# Minibinder design against an HTH IS21-type domain protein

The target is the HTH IS21-type domain-containing protein from Proteiniphilum sp. X52.

Target sequence: MDAQGLTSSQRKLIMWYKVKELKSKGLHCVRIAHELGLHRHTVEKYVRMTLEEFQASQAYERDFKHKLDIFEEEVKKKLIKAPYLSCRQVHDHLREGHADFPEVSEKTVFNFVMRIRALPMCVLREKRSAVEREG

Starting binder sequence: NELEESMEDFEEYMENFEIIMAALLSDEESGITEKEFEEFVKVFMEDYEIMLKELEEEMKKSQ

Predicted complex (target, then binder):
């Protein structure tokens, strides 16, 4: 994820629109998932959602995630160096490192970390790609 | 409501978990060692149990 202003929510909205567009062109969900690098169940979920339903689901996430957005890069760096840290361990590290760490539920932090971890498959690949580029 | 919120939180967790596992299992380029994979599964299962227990508590309240 690019720190320049594309949040997870913005990427999901873009992906939701892309799913709808490809579906309207007649592609089946399995093909759409392959084209966009999404899981089939995500595509099936998005196909069934209206824009209003999608926005409602993202508004819920935004209300809680807003307080955590500033920590996204730090968490990405932690997961690059130690991909197997649990959500609980990451949460503990953030609280230990930030006296002003916001009051959010453990579930909110777990899902925040899991969303970032889903993209660290890209981060693990990024680390690997950098090594291959040297070759 | 609280049950609905808990179900949504659990579904989100499972969705992201599924994405991660699909990437690890189907991507030949991951480069993850057997030991690294085992550690990942262990920590994921611990967090999963926490999420599941919380969902079960909300379901009990809503019976």
């Amino acid at each position: 994820m690019d720190a320049q202003g594309l949040t997870s929510s913005q990427r999901k909205l873009i992906m939701w629109y892309k799913v709808k567009e490809l579906k309207s062109k007649g592609l089946h969900c399995v093909r759409i998932a392959h084209e966009l690098g999404l899981h089939r169940h995500t595509v099936e979920k998005y196909v069934r959602m209206t824009l209003e339903e999608f926005q409602a689901s993202q508004a819920y996430e935004r209300d809680f995630k807003h307080k955590l957005d500033i920590f996204e890069e730090e968490v990405k760096k932690k997961l690059i160096k130690a991909p197997y840290l649990s959500c609980r361990q990451v949460h503990d590290h953030l609280r230990e490192g930030h006296a002003d760490f916001p009051e959010v539920s453990e579930k909110t932090v777990f899902n925040f970390v899991m969303r970032i971890r889903a993209l660290p498959m890209c981060v693990l690949r990024e680390k690997r790609s950098a090594v291959e580029r040297e070759g | 409501n609280e049950l609905e919120e808990s179900m949504e939180d659990f579904e989100e967790y499972m969705e992201n978990f599924e994405i991660i596992m699909a990437a690890l299992l189907s991507d030949e380029e991951s480069g993850i060692t057997e030991k690294e994979f085992e550690e990942f599964v262990k920590v994921f299962m611990e967090d999963y149990e926490i999420m599941l227990k919380e969902l079960e508590e909300e379901m009990k309240k809503s019976q």

All structures and outcomes here are computed rather than measured, so real binding may differ.

## Design 1

Were the binder to carry Glu5 to Lys, Glu15 to Asp and Phe40 to Tyr, how would it fare against the starting sequence, our first template?

Result: Likely on par. Neither binder is placed reliably on the target, so contacts cannot explain the tie. The template changes only when a design beats it.

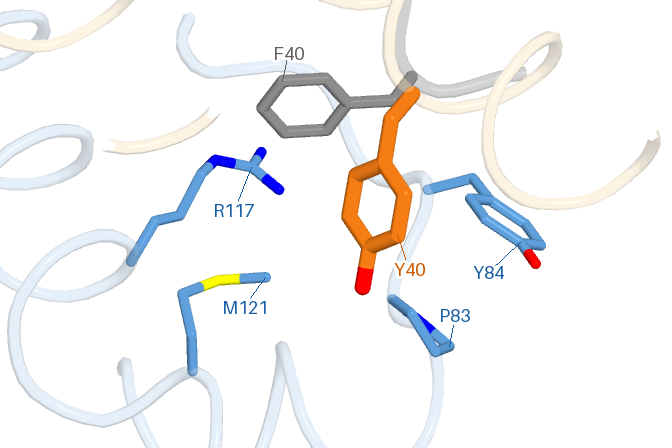
Phe40 to Tyr near target Pro83, Tyr84, Arg117 and Met121, with the old side chain gray, the new orange and target residues blue. Each close-up shows one of several predicted models, with close polar atoms joined by dashes; only those that persist from model to model count as bonds in the text.

## Design 2

Are Asp9 to Glu, Asn16 to Pro and Glu36 to Thr together affinity-enhancing, affinity-reducing or affinity-neutral?

Result: Affinity-reducing, by prediction. The binding position remains uncertain. Proline may disrupt the binder's first helix, although its effect is not isolated.

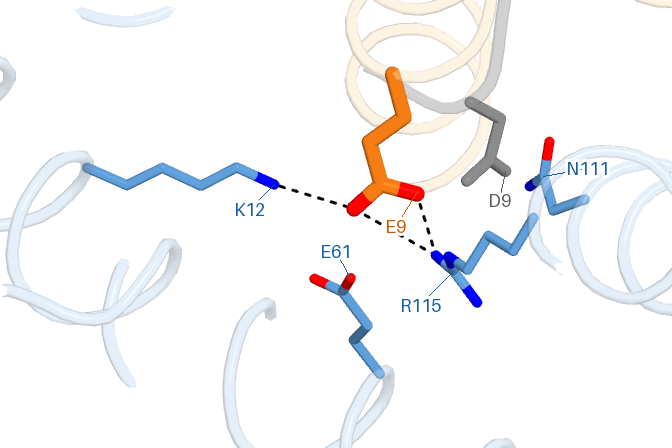
Asp9 to Glu near target Lys12, Glu61, Asn111 and Arg115.

## Design 3

What do Glu5 to Tyr, Asp27 to Asn and Phe40 to Ile do to affinity?

Result: They are predicted to lower it. The replacements span both binder helices and the connecting loop, but there are no dependable contacts to explain the decline.

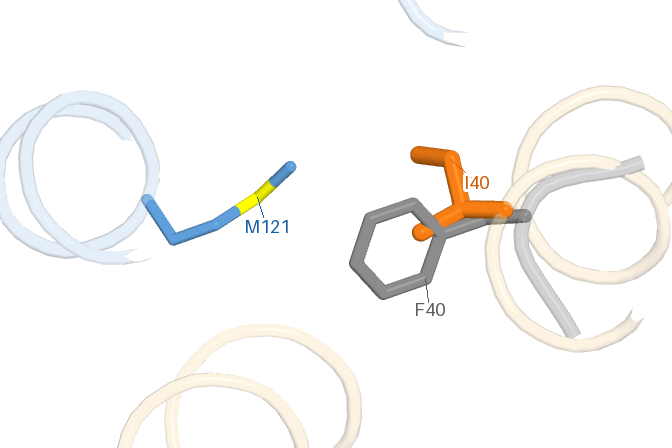
Phe40 to Ile near target Met121.

## Design 4

Would a variant with Asn16 to Leu, Glu39 to Met and Phe44 to Ala outcompete the template?

Result: No, it is expected to lose. Neither binder docks convincingly, leaving the cause open.

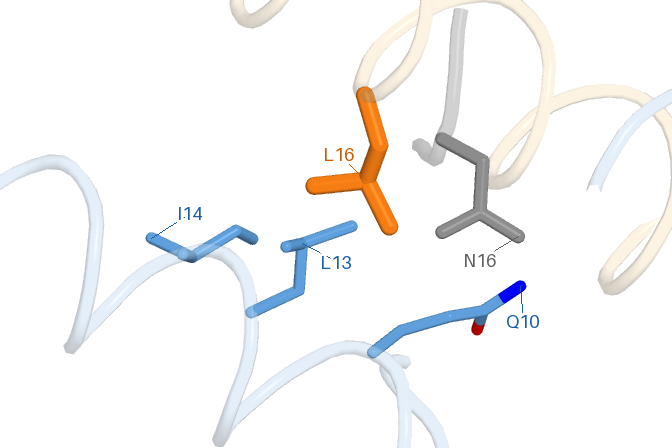
Asn16 to Leu near target Gln10, Leu13 and Ile14.

## Design 5

Would Ala23 to Tyr, Glu39 to Arg and Val43 to Thr count as affinity-maturing?

Result: Yes, predicted affinity improves, and this becomes the template. A credible binding position emerges. Binder Tyr23, on the first helix, rests against target Met121. On the second, Arg39 lies against target Tyr84, while Thr43 hydrogen-bonds to that tyrosine's backbone and touches target Ser86. The added ring and hydroxyl plausibly help seat both helices, but no replacement earns sole credit.

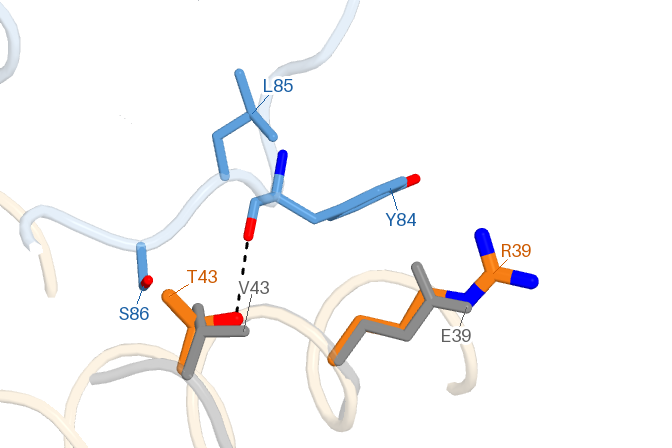
Val43 to Thr and Glu39 to Arg near target Tyr84, Leu85 and Ser86.

## Design 6

How would a binder carrying Glu12 to Met, Glu29 to Arg and Arg39 to Lys fare against the template?

Result: Likely far worse. In the template, binder Glu12 touches target Asn111, loop residue Glu29 grazes target Arg125 and Arg128, and binder Arg39 meets target Tyr84. The variant has no reliable placement. Removing two negative charges may suit this arginine-rich surface poorly.

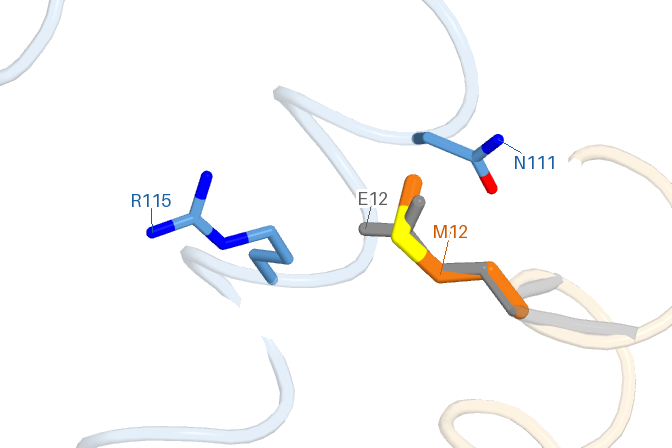
Glu12 to Met near target Asn111 and Arg115.

## Design 7

Do Tyr23 to Asn, Arg39 to Met and Thr43 to Val enhance, reduce or preserve affinity?

Result: They reduce modelled affinity. Binder position 23 trades packing against target Met121 for a hydrogen bond to the backbone of target Ala118. Binder Met39 and Val43 both touch target Tyr84, but valine lacks threonine's hydrogen bond. Binder Ile20, Phe40 and Asp47 also lose contacts with target Met121, Pro83 and Arg88, respectively, suggesting a looser fit.

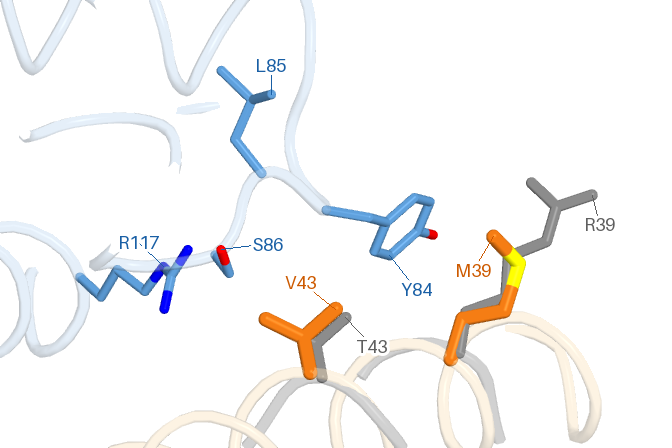
Thr43 to Val and Arg39 to Met near target Tyr84, Leu85, Ser86 and Arg117.

## Design 8

What happens to affinity with Met7 to Ile, Tyr13 to Phe and Glu54 to Met?

Result: Predicted affinity rises, making this the template. Binder Glu54 sits near the similarly charged target Glu106, whereas Met54 lies against target Lys107. Exchanging repulsion for packing is a plausible, unisolated explanation. Binder Phe13 keeps its backbone hydrogen bond to target Asn111 and its contact with target Met114. Position 7 has no lasting contact either way.

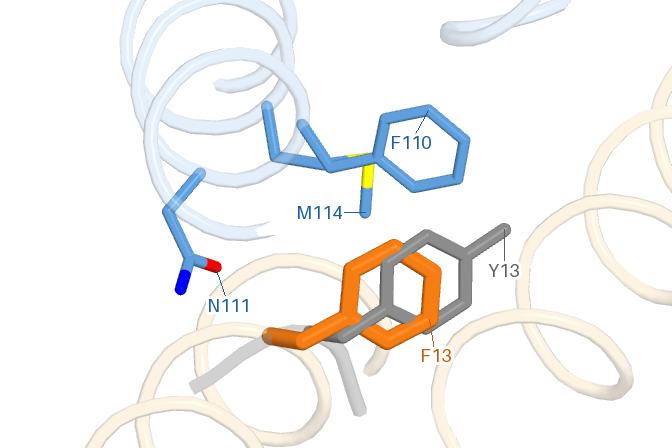
Tyr13 to Phe near target Phe110, Asn111 and Met114.

## Design 9

Would a binder with Glu18 to Lys, Glu46 to Gly and Ser62 to Asn outcompete the template?

Result: Yes, it is expected to, and it becomes the template. None of these helical positions consistently touches the target, before or after. Elsewhere, binder Asp47 gains a salt bridge with target Arg117, while binder Glu36 loses its packing against target Tyr84. Any benefit seems indirect.

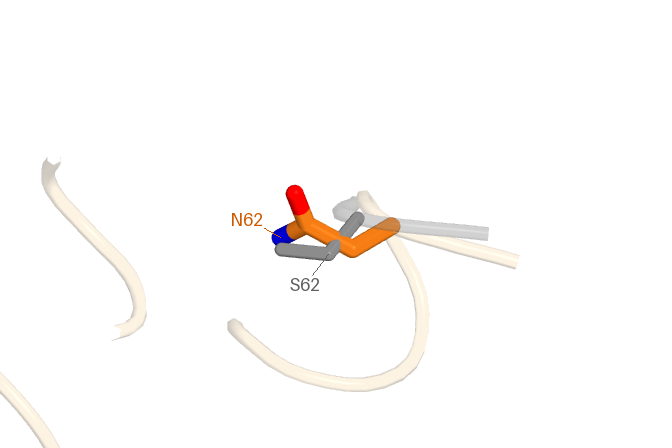
Ser62 to Asn, with no target residue close enough to draw.

## Design 10

Would Glu4 to Pro, Glu12 to Gln and Thr43 to Met mature affinity?

Result: No, predicted affinity erodes sharply, and docking becomes uncertain. In the template, binder Glu4 only grazes the target, but Glu12 forms salt bridges with target Lys65 and Arg115, which neutral glutamine cannot reproduce. Methionine may also crowd Thr43's site beside target Tyr84 and Ser86.

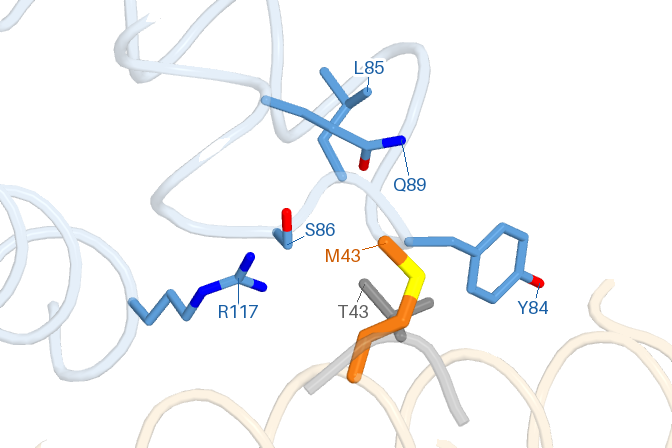
Thr43 to Met near target Tyr84, Leu85, Ser86, Gln89 and Arg117.

## Design 11

Do Asn16 to Glu, Tyr23 to Ala and Leu24 to Met reduce binding?

Result: Yes, modelled binding falls greatly, with no dependable placement. Template Asn16 touches target Met114, Tyr23 covers target Met121 and Leu124, and Leu24 has no lasting contact. Adding a charge and removing a ring may both suit this hydrophobic patch badly.

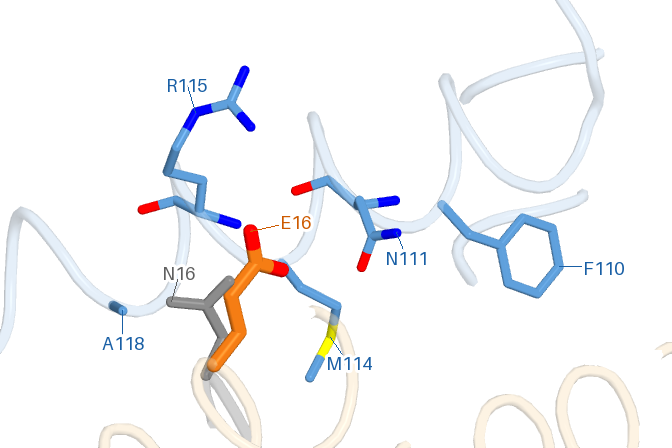
Asn16 to Glu near target Asn111, Met114, Arg115 and Ala118.

## Design 12

With Asp9 to Asn, Ala22 to Asn and Glu29 to Asp, how would the binder compare with the template?

Result: Likely much worse. Template Asp9 contacts target Lys107 and Asn111, Ala22 brushes target Arg125, and Glu29's backbone hydrogen-bonds to target Arg128. The variant's position is unresolved. Losing the negative charge near the lysine may contribute.

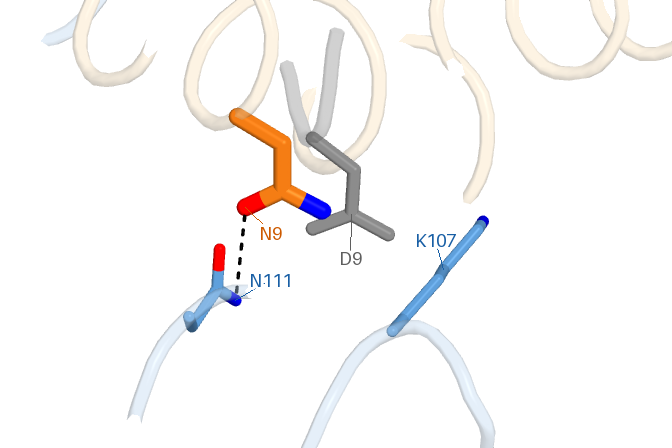
Asp9 to Asn near target Lys107 and Asn111.

## Design 13

Is combining Glu36 to Ile, Ile50 to Trp and Met54 to Asn affinity-enhancing, affinity-reducing or affinity-neutral?

Result: Strongly affinity-reducing in the prediction, and the binder sits differently. Binder Ile50 touches target Arg88 and Phe110, whereas Trp50 meets target Cys87, Arg88 and Glu106. Binder position 54 moves from target Lys107 to Glu106, and position 36 still only skims target Tyr84. Tryptophan's bulk or the loss of methionine may unseat the second helix.

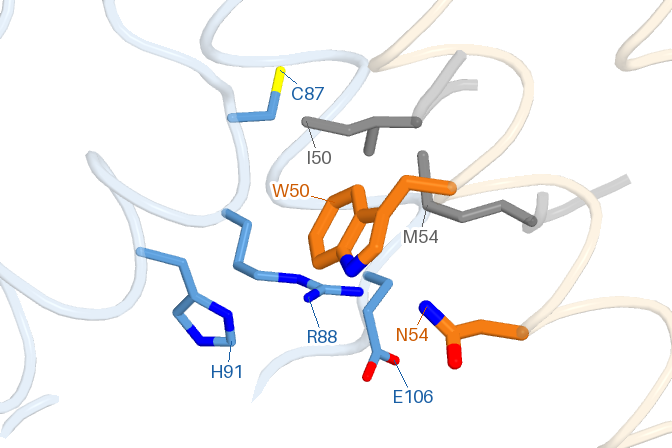
Ile50 to Trp and Met54 to Asn near target Cys87, Arg88, His91 and Glu106.

## Design 14

What do Phe17 to Tyr, Leu24 to Asp and Glu28 to Lys do to affinity?

Result: They lower predicted affinity steeply, leaving no trustworthy placement. Template Phe17 rests on target Met114, where a hydroxyl may fit poorly. Leu24 lacks steady target contact, so aspartate might instead disturb the binder's fold. Any relief of repulsion between binder Glu28 and target Glu132 fails to compensate.

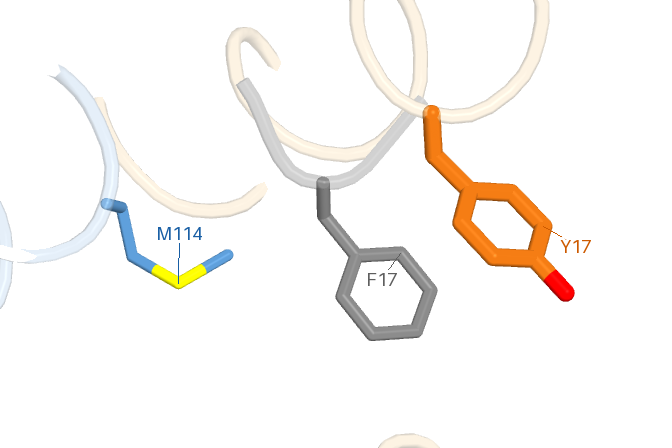
Phe17 to Tyr near target Met114.

## Design 15

Would a variant with Ile20 to Val, Glu28 to Lys and Phe44 to Ala outcompete the template?

Result: No, it is expected to lose badly. Binder Ile20 reaches target Met114, Arg117, Ala118 and Met121, but Val20 retains only the last. Binder Phe44 presses on target Arg117, which Ala44 merely brushes, and Lys28 finds no steady partner. The binder shifts, and its Asp9 and Phe17 lose packing too. The smaller side chains probably underfill the interface.

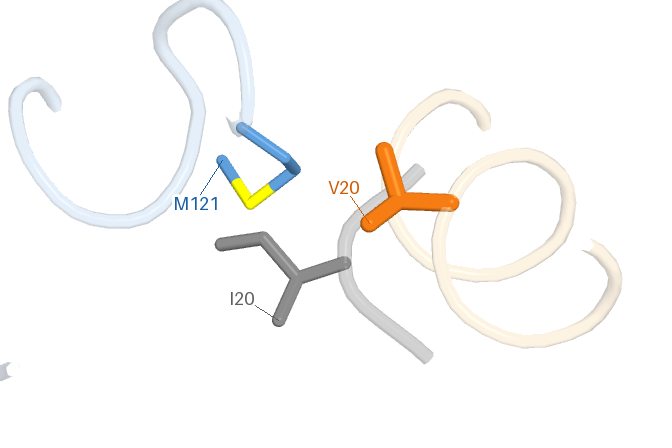
Ile20 to Val near target Met121.

## Design 16

Would Glu29 to Lys, Arg39 to Met and Thr43 to Val be considered affinity-maturing?

Result: No, computed affinity stays roughly flat, and the template stands. Binder Met39 and Val43 maintain packing around target Tyr84 and Ser86, joined by binder Glu36 at Tyr84. Hydrogen bonds to target Tyr84 and Arg128 disappear, as does the salt bridge to target Arg117. Design 7 shares two of these replacements, which points to Tyr23 to Asn as its liability, although the backgrounds differ.

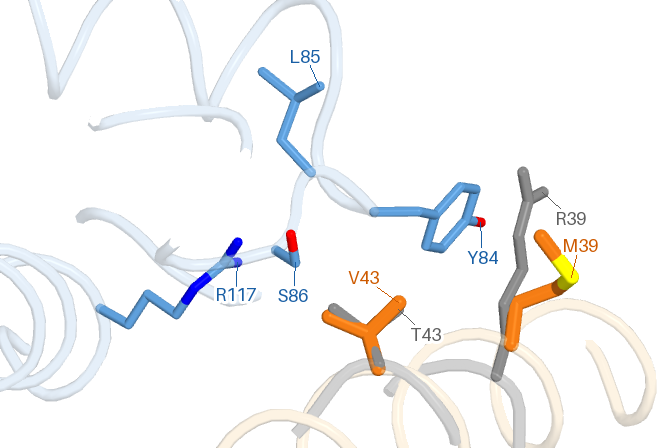
Thr43 to Val and Arg39 to Met near target Tyr84, Leu85, Ser86 and Arg117.

## Design 17

Do Glu12 to Pro, Tyr23 to Lys and Glu28 to Asp reduce binding?

Result: Yes, predicted binding drops severely, and placement becomes unreliable. Proline cannot make binder Glu12's salt bridges to target Lys65 and Arg115, and may distort the helix. Lysine removes the ring lying against target Met121 and Leu124. Binder position 28, near target Glu132 in the template, stays acidic.

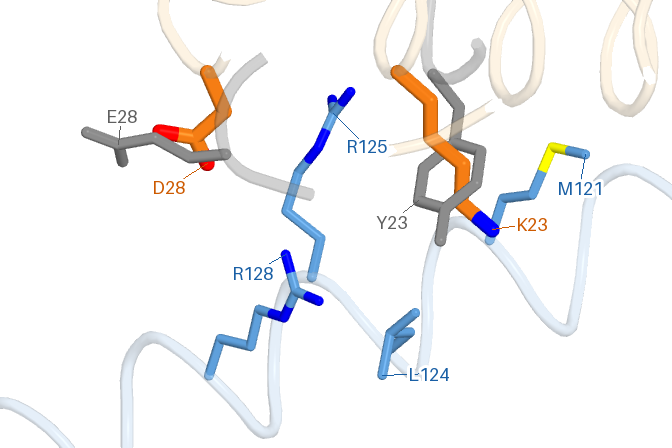
Tyr23 to Lys and Glu28 to Asp near target Met121, Leu124, Arg125 and Arg128.

## Design 18

Were the binder to carry Thr33 to Ser, Phe44 to Val and Lys53 to Ser, how would it fare against the template?

Result: Likely better, and these replacements are kept. Binder Val44 preserves packing against target Arg117, while positions 33 and 53 remain without steady contacts. Binder Phe13, Asn16 and Thr43 gain packing against target Phe110, Arg115 and Tyr84, respectively, as binder Phe40 leaves Tyr84. Valine may let the helices settle closer, though its role is not isolated.

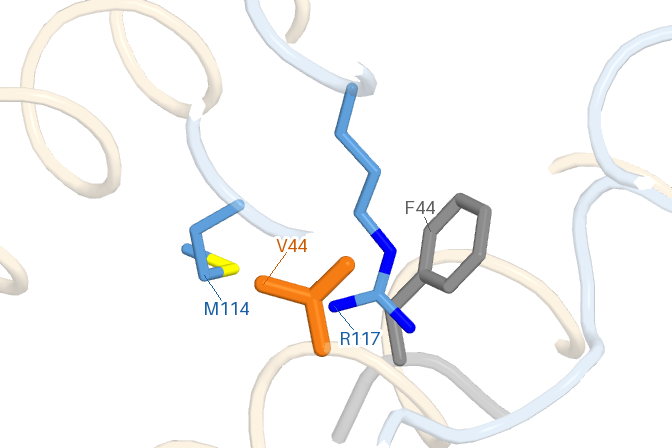
Phe44 to Val near target Met114 and Arg117.

## What this target wants from a binder

Design 18 is the overall best, predicted to be far better than the start.

Its sequence: NELEESIEDFEEFMENFKIIMAYLLSDEESGISEKEFERFVKTVMGDYEIMLSMLEEEMKKNQ

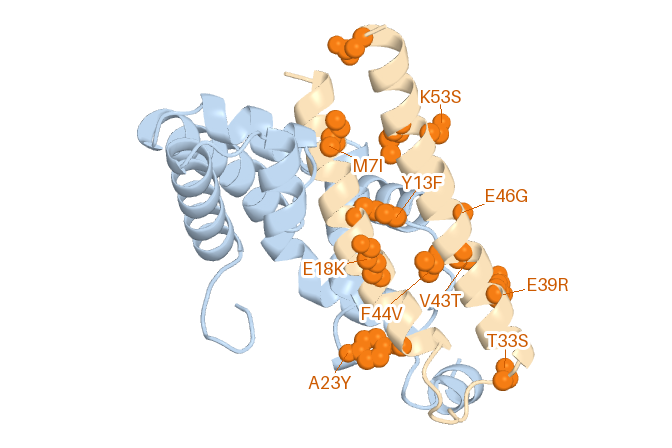
The whole final complex, with the target pale blue, the binder pale orange and side chains that differ from the start as orange spheres.

The predictions favor two helices presenting a hydrophobic face to target Phe110, Met114, Arg117 and Ala118, through binder Phe13, Phe17, Ile20, Val44, Ile50, Met51 and Met54. Neutral Asn16 fits within this face, and aromatic Tyr23 extends it, finally resting on target Arg125.

They also favor acidic residues facing the target's positive charges: binder Asp9 by target Lys107, Glu12 by target Lys65, Glu28 by target Arg125 and Asp47 by target Arg117. At the target's Tyr84 loop, packing appears more important than hydrogen bonding, with long arginine or methionine at binder position 39 and compact threonine or valine at 43.

Because replacements come in groups, the cautions are inferences. The predictions disfavor prolines in the first helix, losing the charge at binder position 9 or 12, removing the ring at 23, shrinking 20 and 44 together, and adding bulk at 43 or 50.